Side-chain swaps in a nanobody against a Bacillota post-transcriptional regulator

The target is a post-transcriptional regulator from Bacillota, possibly one domain of it: MTDTTETEYNEEELNKIIENLCWSKSEEFKKLGYEALTGKDIWDCVSDKYIKKGVPPLHQVVNDILSLKTTQFMNWMTMRAFKGTF

The starting nanobody, numbered sequentially rather than by an antibody scheme: QWQLVESGGGLVQAGGSLRLSCTASGFTLSRFSNGWYRQTAGNEREWVAFIKSDGSTTYADSVKGRFTISRDNAKNTVYLQMNSLKPEDTAVYYCATHLNPLGTELLYWGQGTPVTVSS

This is the structural model for those sequences.
Amino acid sequence: MTDTTETEYNEEELNKIIENLCWSKSEEFKKLGYEALTGKDIWDCVSDKYIKKGVPPLHQVVNDILSLKTTQFMNWMTMRAFKGTF
Amino acid sequence: QWQLVESGGGLVQAGGSLRLSCTASGFTLSRFSNGWYRQTAGNEREWVAFIKSDGSTTYADSVKGRFTISRDNAKNTVYLQMNSLKPEDTAVYYCATHLNPLGTELLYWGQGTPVTVSS
């Protein structure tokens, strides 16, 4: 019983935490009318600022996901679509 | 919580050697991929070397044959052995741990250790 599934460590737990939070945030935004949205979309938005500067401590990552507002997300989507790599 | 501390930087003559260390606390290095990066003034950070959790290694072309990355799991430490140093190797060297949540490759950085190679 005790050693069958609980041997997974911080790296997998960290990834699962981020995945679950991003999924939950995407479901929150879907209830507000943004139906073509995934947890990956949330993560891309939040993590965009981490690409150049590196990832902050986990508690800040969690806070960035939980505090993301629809206006921030929509602004990010608009700026991403406007920028020249399209 | 998570901390990466680099050491071993300093001033060395061209042709000399240095060994950089990166010790982690709060997590186990061998469960992640880890790398060394370097940065000169006014430039973006440049990848130098990479070691995967399985121990496999890769190097930037500019350092192949001169630099060796290794890991001591018991000390939770990654090393960069730098031989045949050139003035062009002068930089601040950073250790980084690689994360890949939801397929986005991200880096957790150390504070850096300066290396100066004089002619």
């Amino acid at each position: 019983m005790t050693d069958t599934t609980e041997t997974e460590y911080n790296e997998e737990e960290l990834n699962k935490i981020i995945e679950n939070l991003c999924w939950s945030k995407s479901e929150e935004f879907k209830k507000l009318g943004y139906e073509a949205l995934t947890g990956k979309d949330i993560w891309d938005c939040v993590s965009d600022k981490y690409i150049k500067k590196g990832v902050p401590p986990l508690h800040q990552v969690v806070n960035d996901i939980l505090s993301l507002k629809t206006t921030q997300f929509m602004n990010w989507m608009t700026m991403r679509a406007f920028k020249g790599t399209f | 919580q998570w901390q990466l501390v680099e050491s071993g930087g300093g001033l060395v003559q061209a042709g000399g050697s240095l060994r950089l260390s990166c010790t982690a606390s709060g997590f186990t290095l061998s469960r992640f991929s880890n790398g060394w990066y370097r940065q000169t003034a006014g430039n973006e950070r440049e990848w130098v070397a990479f070691i995967k959790s399985d121990g496999s290694t890769t190097y930037a072309d500019s350092v192949k044959g001169r630099f060796t990355i290794s890991r001591d799991n018991a000390k939770n430490t990654v090393y960069l052995q730098m031989n045949s140093l050139k003035p062009e190797d002068t930089a601040v060297y950073y250790c980084a741990t690689h994360l890949n949540p939801l397929g986005t490759e991200l880096l957790y950085w150390g504070q850096g250790t300066p290396v100066t190679v004089s002619s």

Structures and outcomes alike are computational: a prediction, not an assay, settles each comparison.

1. In the p.Arg31Lys candidate, the predicted interaction with the target is strengthened. The CDR1 arginine only grazes target Tyr9 and Glu11. The shorter lysine seems to fit better, resting against target Asn10 and hydrogen-bonding to the Glu8 backbone, while its main chain pairs with that of Glu11. This becomes the current lead.

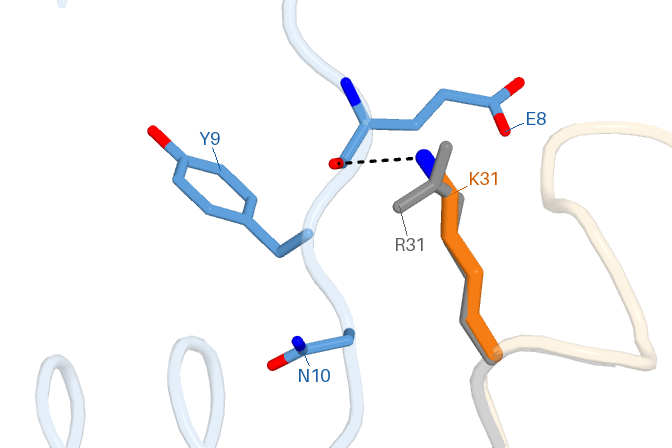
p.Arg31Lys, with the old binder laid onto the new pose: old side chain gray, new one orange, and target Glu8, Tyr9 and Asn10 blue. In every panel, a dashed line is a polar contact in that particular model; the text goes by what most predictions agree on, which may be fewer bonds.

2. The p.Phe32Leu candidate is predicted to bind far worse than the current lead. The CDR1 ring lies against target Asn10, Glu11 and Leu14, and leucine probably cannot cover the same surface. No reliable complex emerges.

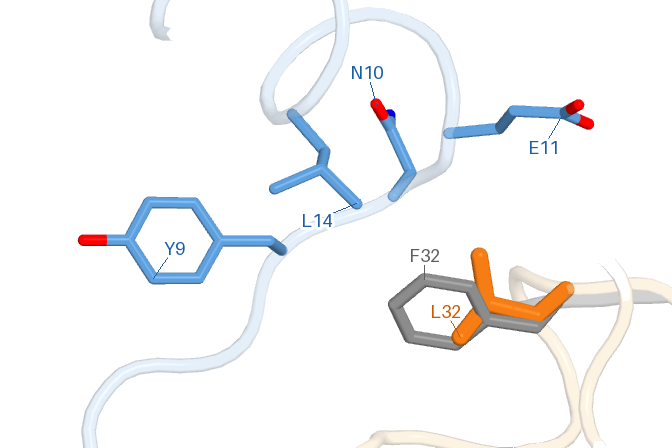
p.Phe32Leu beside target Tyr9, Asn10, Glu11 and Leu14.

3. In this model, p.Leu106Ile appears to leave the nanobody far worse at binding. The CDR3 leucine nestles among hydrophobic target residues Trp43, Tyr50, Ile51 and Val55. Isoleucine is equally greasy but branches nearer the backbone, which may spoil the fit; its placement is uncertain.

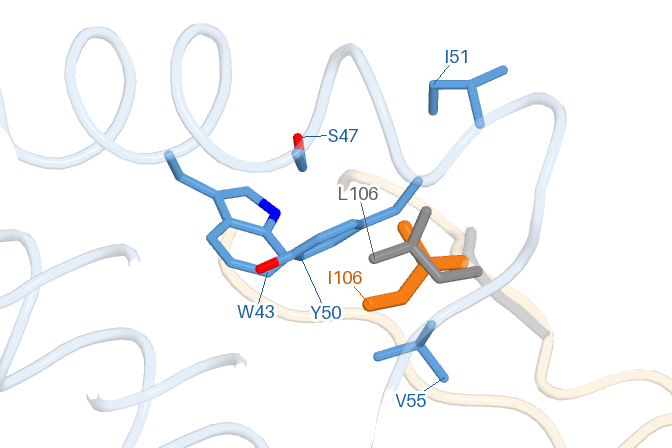
p.Leu106Ile among target Trp43, Tyr50, Ile51 and Val55.

4. With p.Tyr108Ile, predicted binding is diminished. The CDR3 tyrosine spans target Val55, Pro56 and Pro57, whereas isoleucine only brushes Val55, suggesting that this loop prefers a broad ring. Binder Trp2 gains contact with target Leu58, but binder Lys31 loses its bond to target Glu8, and binder Leu99 leaves target Leu14.

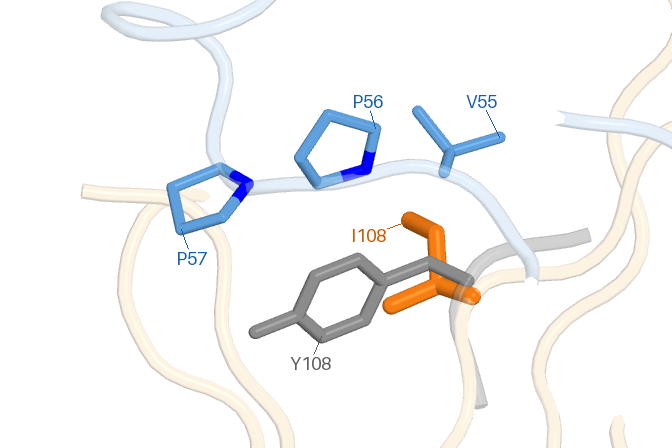
p.Tyr108Ile beside target Val55, Pro56 and Pro57.

5. Between p.Thr28Lys and the current lead, the predicted binding advantage goes to the lead. The CDR1 threonine hydrogen-bonds to target Glu8. Lysine, despite its complementary charge, only skims Glu8 and neighboring Thr7, so the lost bond may be the cost.

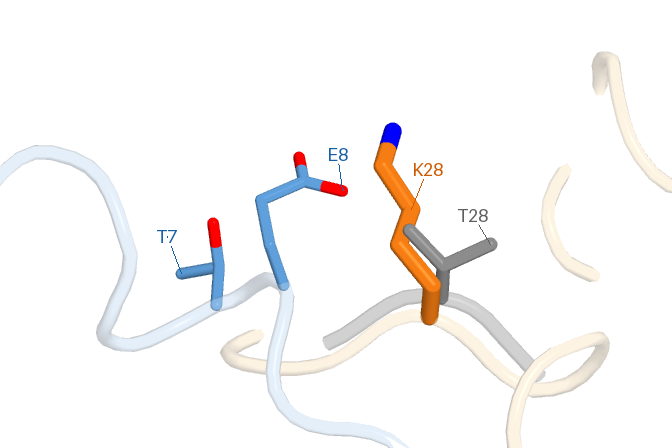
p.Thr28Lys beside target Thr7 and Glu8.

6. The binder bearing p.Leu106Met is expected to stick far worse than the current lead. No dependable pose replaces leucine's fit against target Trp43, Tyr50, Ile51 and Val55. Since flexible methionine and branched isoleucine both fall short, shape seems to matter beyond hydrophobicity.

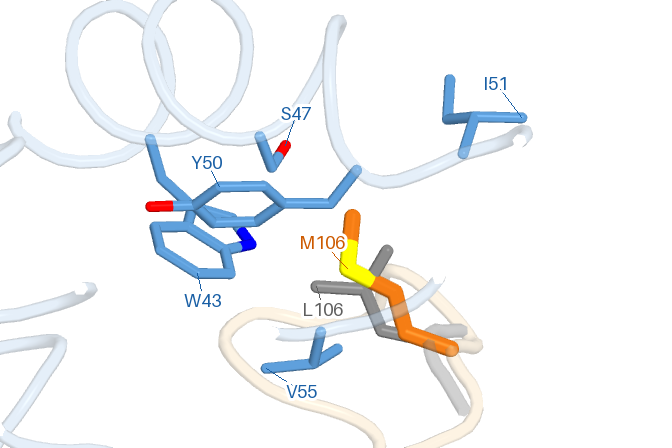
p.Leu106Met among target Trp43, Tyr50, Ile51 and Val55.

7. In the candidate combining p.Asn100Arg and p.Leu107Asp, the modelled interaction is greatly weakened. In the lead's CDR3, Asn100 lightly touches target Glu11 and Asn15, and Leu107 pairs backbones with target Val55. With two new charges the binder has no convincing pose, and either swap could be responsible.

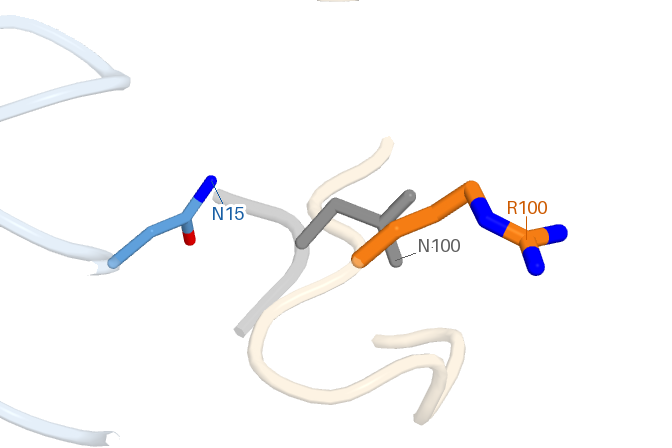
p.Asn100Arg beside target Asn15.

8. The p.Leu99Ser candidate is predicted to bind far worse. This CDR3 leucine bridges target Leu14 and Val55. Small, polar serine would probably leave that hydrophobic gap unfilled, though the new complex is too uncertain to show it.

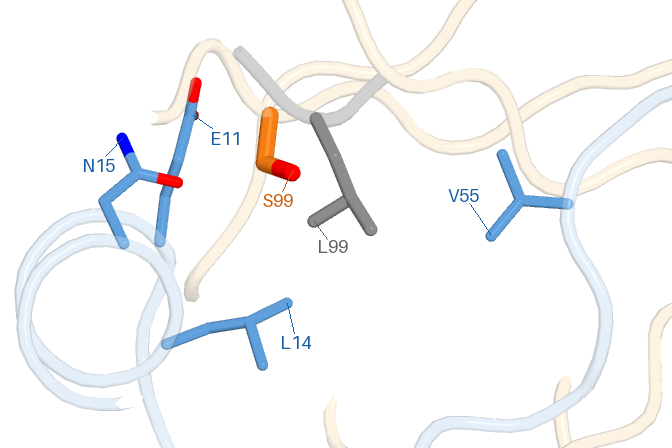
p.Leu99Ser near target Glu11, Leu14, Asn15 and Val55.

9. In this model, p.Leu102Ile appears to make binding much poorer. The CDR3 leucine sits against target Glu19, Cys22, Lys40 and Trp43, with a backbone hydrogen bond to Lys40. Isoleucine yields no trustworthy pose, perhaps because its early branch fits badly between these helical residues.

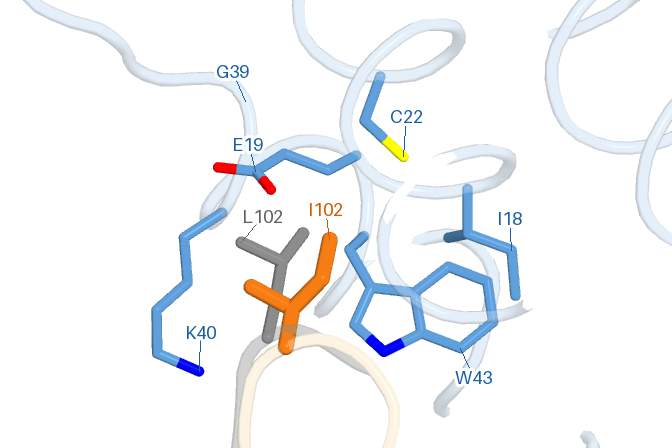
p.Leu102Ile among target Glu19, Cys22, Lys40 and Trp43.

10. In the presence of p.Pro101Asn, computed binding is sharply diminished. The CDR3 proline contacts target Asn15, Ile18 and Trp43, and its backbone hydrogen-bonds to Trp43. Asparagine likely sacrifices both nonpolar contact and loop rigidity, and the binder cannot be placed reliably.

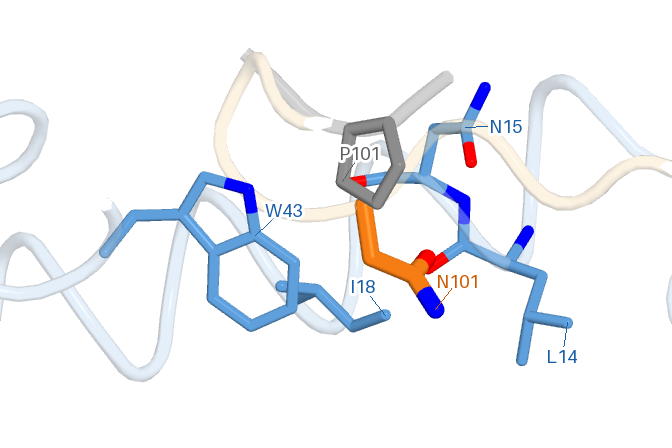
p.Pro101Asn laid onto the earlier pose, near target Asn15, Ile18 and Trp43.

11. Comparing p.Asn100Arg plus p.Pro101Asp with the current lead, predicted binding heavily favors the lead. Proline's contacts with target Ile18 and Trp43 give way to an unresolved interface. Losing proline may suffice, as the previous candidate suggests, but arginine's share is unknown.

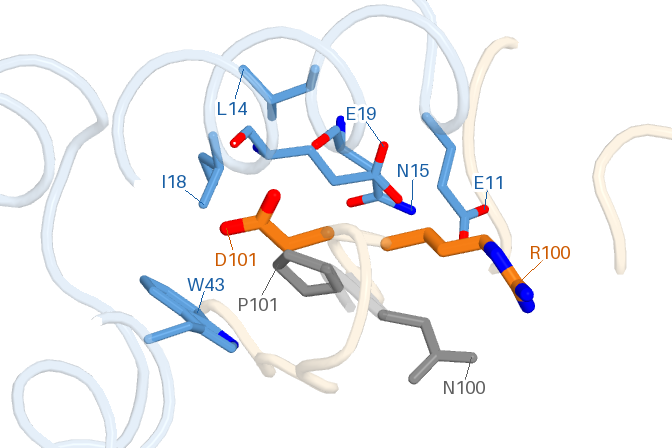
p.Asn100Arg and p.Pro101Asp laid onto the earlier pose, near target Glu11, Asn15, Ile18 and Trp43.

12. The binder bearing p.Phe32Asn is expected to stick far worse than the current lead. A small amide replaces the ring covering target Asn10, Glu11 and Leu14, and no credible pose results. As with leucine, the likely loss is the broad aromatic face.

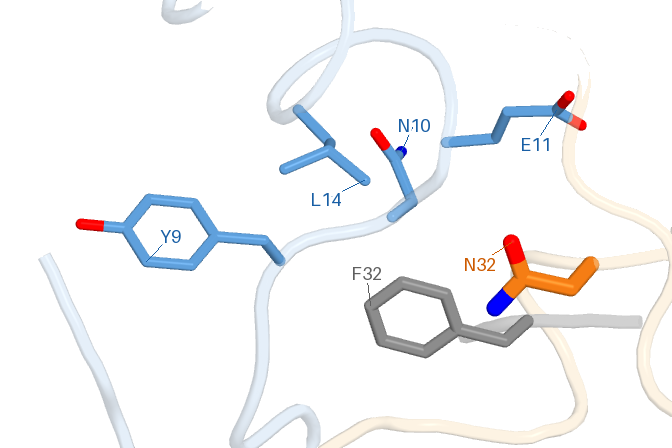
p.Phe32Asn beside target Tyr9, Asn10, Glu11 and Leu14.

13. In the candidate with p.Lys31Gln and p.Phe32Leu, the predicted interaction is greatly weakened. The original CDR1 pair holds target Glu8, Asn10, Glu11 and Leu14; the new contacts cannot be assigned. Because p.Phe32Leu is very damaging alone, this says little about glutamine.

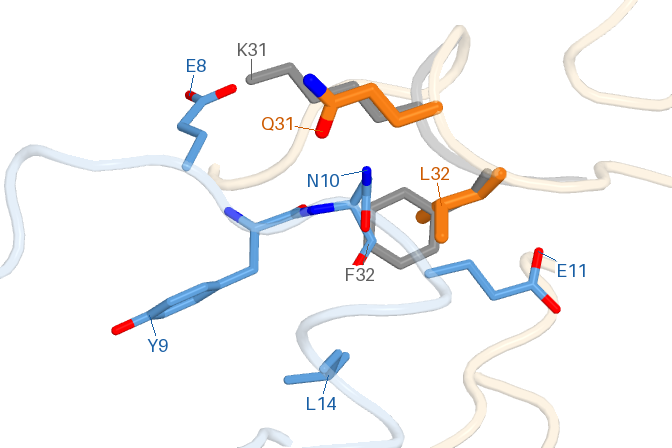
p.Lys31Gln and p.Phe32Leu laid onto the earlier pose, near target Glu8, Asn10, Glu11 and Leu14.

14. The p.Leu102Glu candidate is predicted to bind worse. Leucine offers nonpolar surface to target Cys22 and Trp43. Glutamate might pair with target Lys40, but partly burying a charge near target Glu19 plausibly costs more. Its pose remains in doubt.

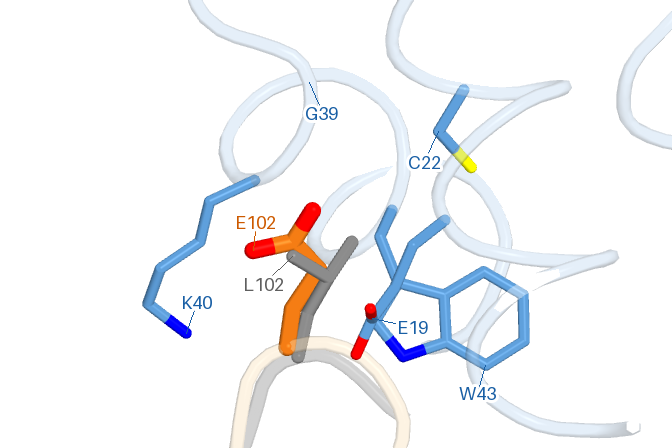
p.Leu102Glu among target Glu19, Cys22, Lys40 and Trp43.

15. In this model, p.Thr104Tyr appears to leave the nanobody far worse at binding. The CDR3 threonine hydrogen-bonds to target Lys40 and Trp43 and leans on the latter. Tyrosine may be too bulky here, and no clear arrangement is found.

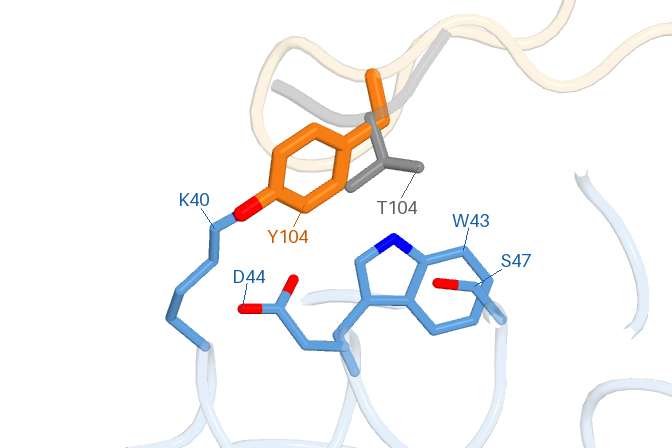
p.Thr104Tyr laid onto the earlier pose, near target Lys40, Trp43, Asp44 and Ser47.

16. With p.Leu107Phe, predicted binding is enhanced. At this CDR3 position both residues make the same backbone-to-backbone hydrogen bond with target Val55, so the contacts do not explain the gain. The swap joins Lys31 in the current lead.

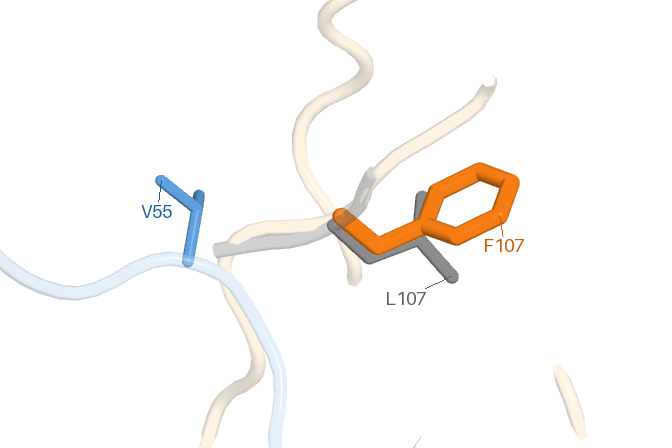
p.Leu107Phe beside target Val55.

17. Setting p.Leu99Ile plus p.Leu102Phe against the current lead gives the candidate a large predicted binding advantage. Binder Ile99 keeps target Val55 but releases Leu14. Binder Phe102 retains leucine's neighbors, adds target Trp23 and Gly39, and shifts its backbone hydrogen bond from Lys40 to Glu19. Binder Asn100 and Tyr108 gain hydrogen bonds to target Asn15 and the Pro56 backbone, respectively, while binder Thr104 loses those to target Lys40 and Trp43. The ring may fill its site more fully, but neither swap is tested alone. Both carry forward.

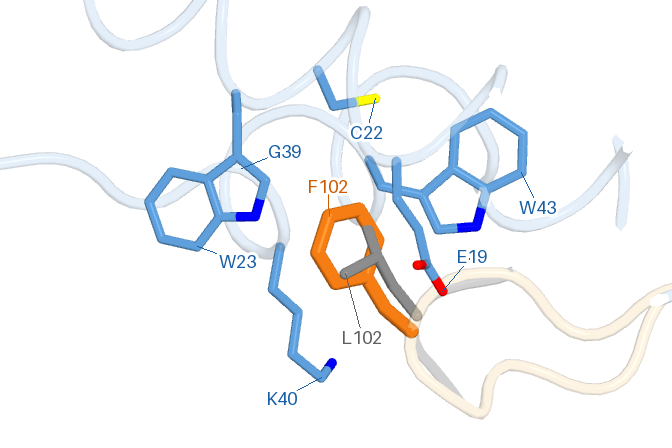
p.Leu102Phe among target Glu19, Cys22, Trp23, Gly39, Lys40 and Trp43.

18. The binder bearing p.Thr28Lys and p.Tyr108Met is expected to stick worse than the current lead. Lysine replaces threonine's hydrogen bond to target Glu8 with a salt bridge, and the binder's framework Trp2 reaches target Pro57 and Leu58. Methionine, however, scarcely meets target Val55 and lacks tyrosine's bond to the Pro56 backbone. The losses apparently outweigh the gains, though the swaps' effects cannot be separated.

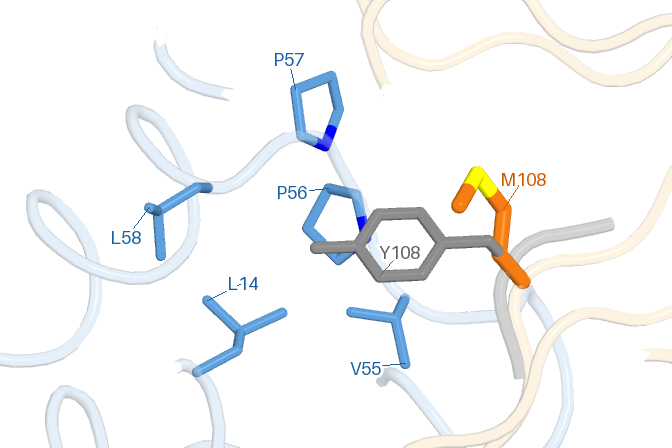
p.Tyr108Met near target Val55, Pro56, Pro57 and Leu58.

The best design, candidate 17, carries p.Arg31Lys, p.Leu99Ile, p.Leu102Phe and p.Leu107Phe and is predicted to bind far better than the start: QWQLVESGGGLVQAGGSLRLSCTASGFTLSKFSNGWYRQTAGNEREWVAFIKSDGSTTYADSVKGRFTISRDNAKNTVYLQMNSLKPEDTAVYYCATHINPFGTELFYWGQGTPVTVSS

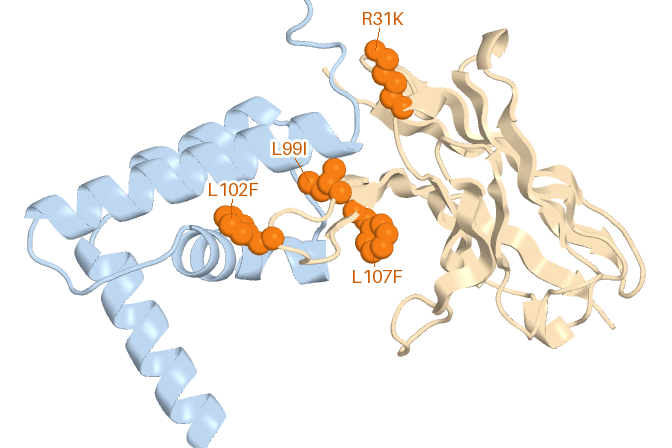
The final complex, with the target pale blue, the binder pale orange and side chains that differ from the start as orange spheres.

The predictions favor a binder whose CDR3 fits closely shaped hydrophobic residues around target Trp43: proline at 101, leucine at 106, and phenylalanine at 102, accompanied by isoleucine at 99 against target Val55. Along the target's Val55 loop, they favor phenylalanine at 107, which bonds through its backbone, and tyrosine at 108. In CDR1, they favor hydrogen-bonding Thr28 and Lys31 and aromatic Phe32, facing the target stretch from Glu8 to Leu14.

They disfavor removing the binder's rings at 32, 101 or 108, placing serine at 99 or glutamate at 102, and replacing the small threonines with lysine at 28 or tyrosine at 104. Even conservative swaps call for care: isoleucine at 102, and isoleucine or methionine at 106, preserve hydrophobicity yet sharply reduce predicted binding.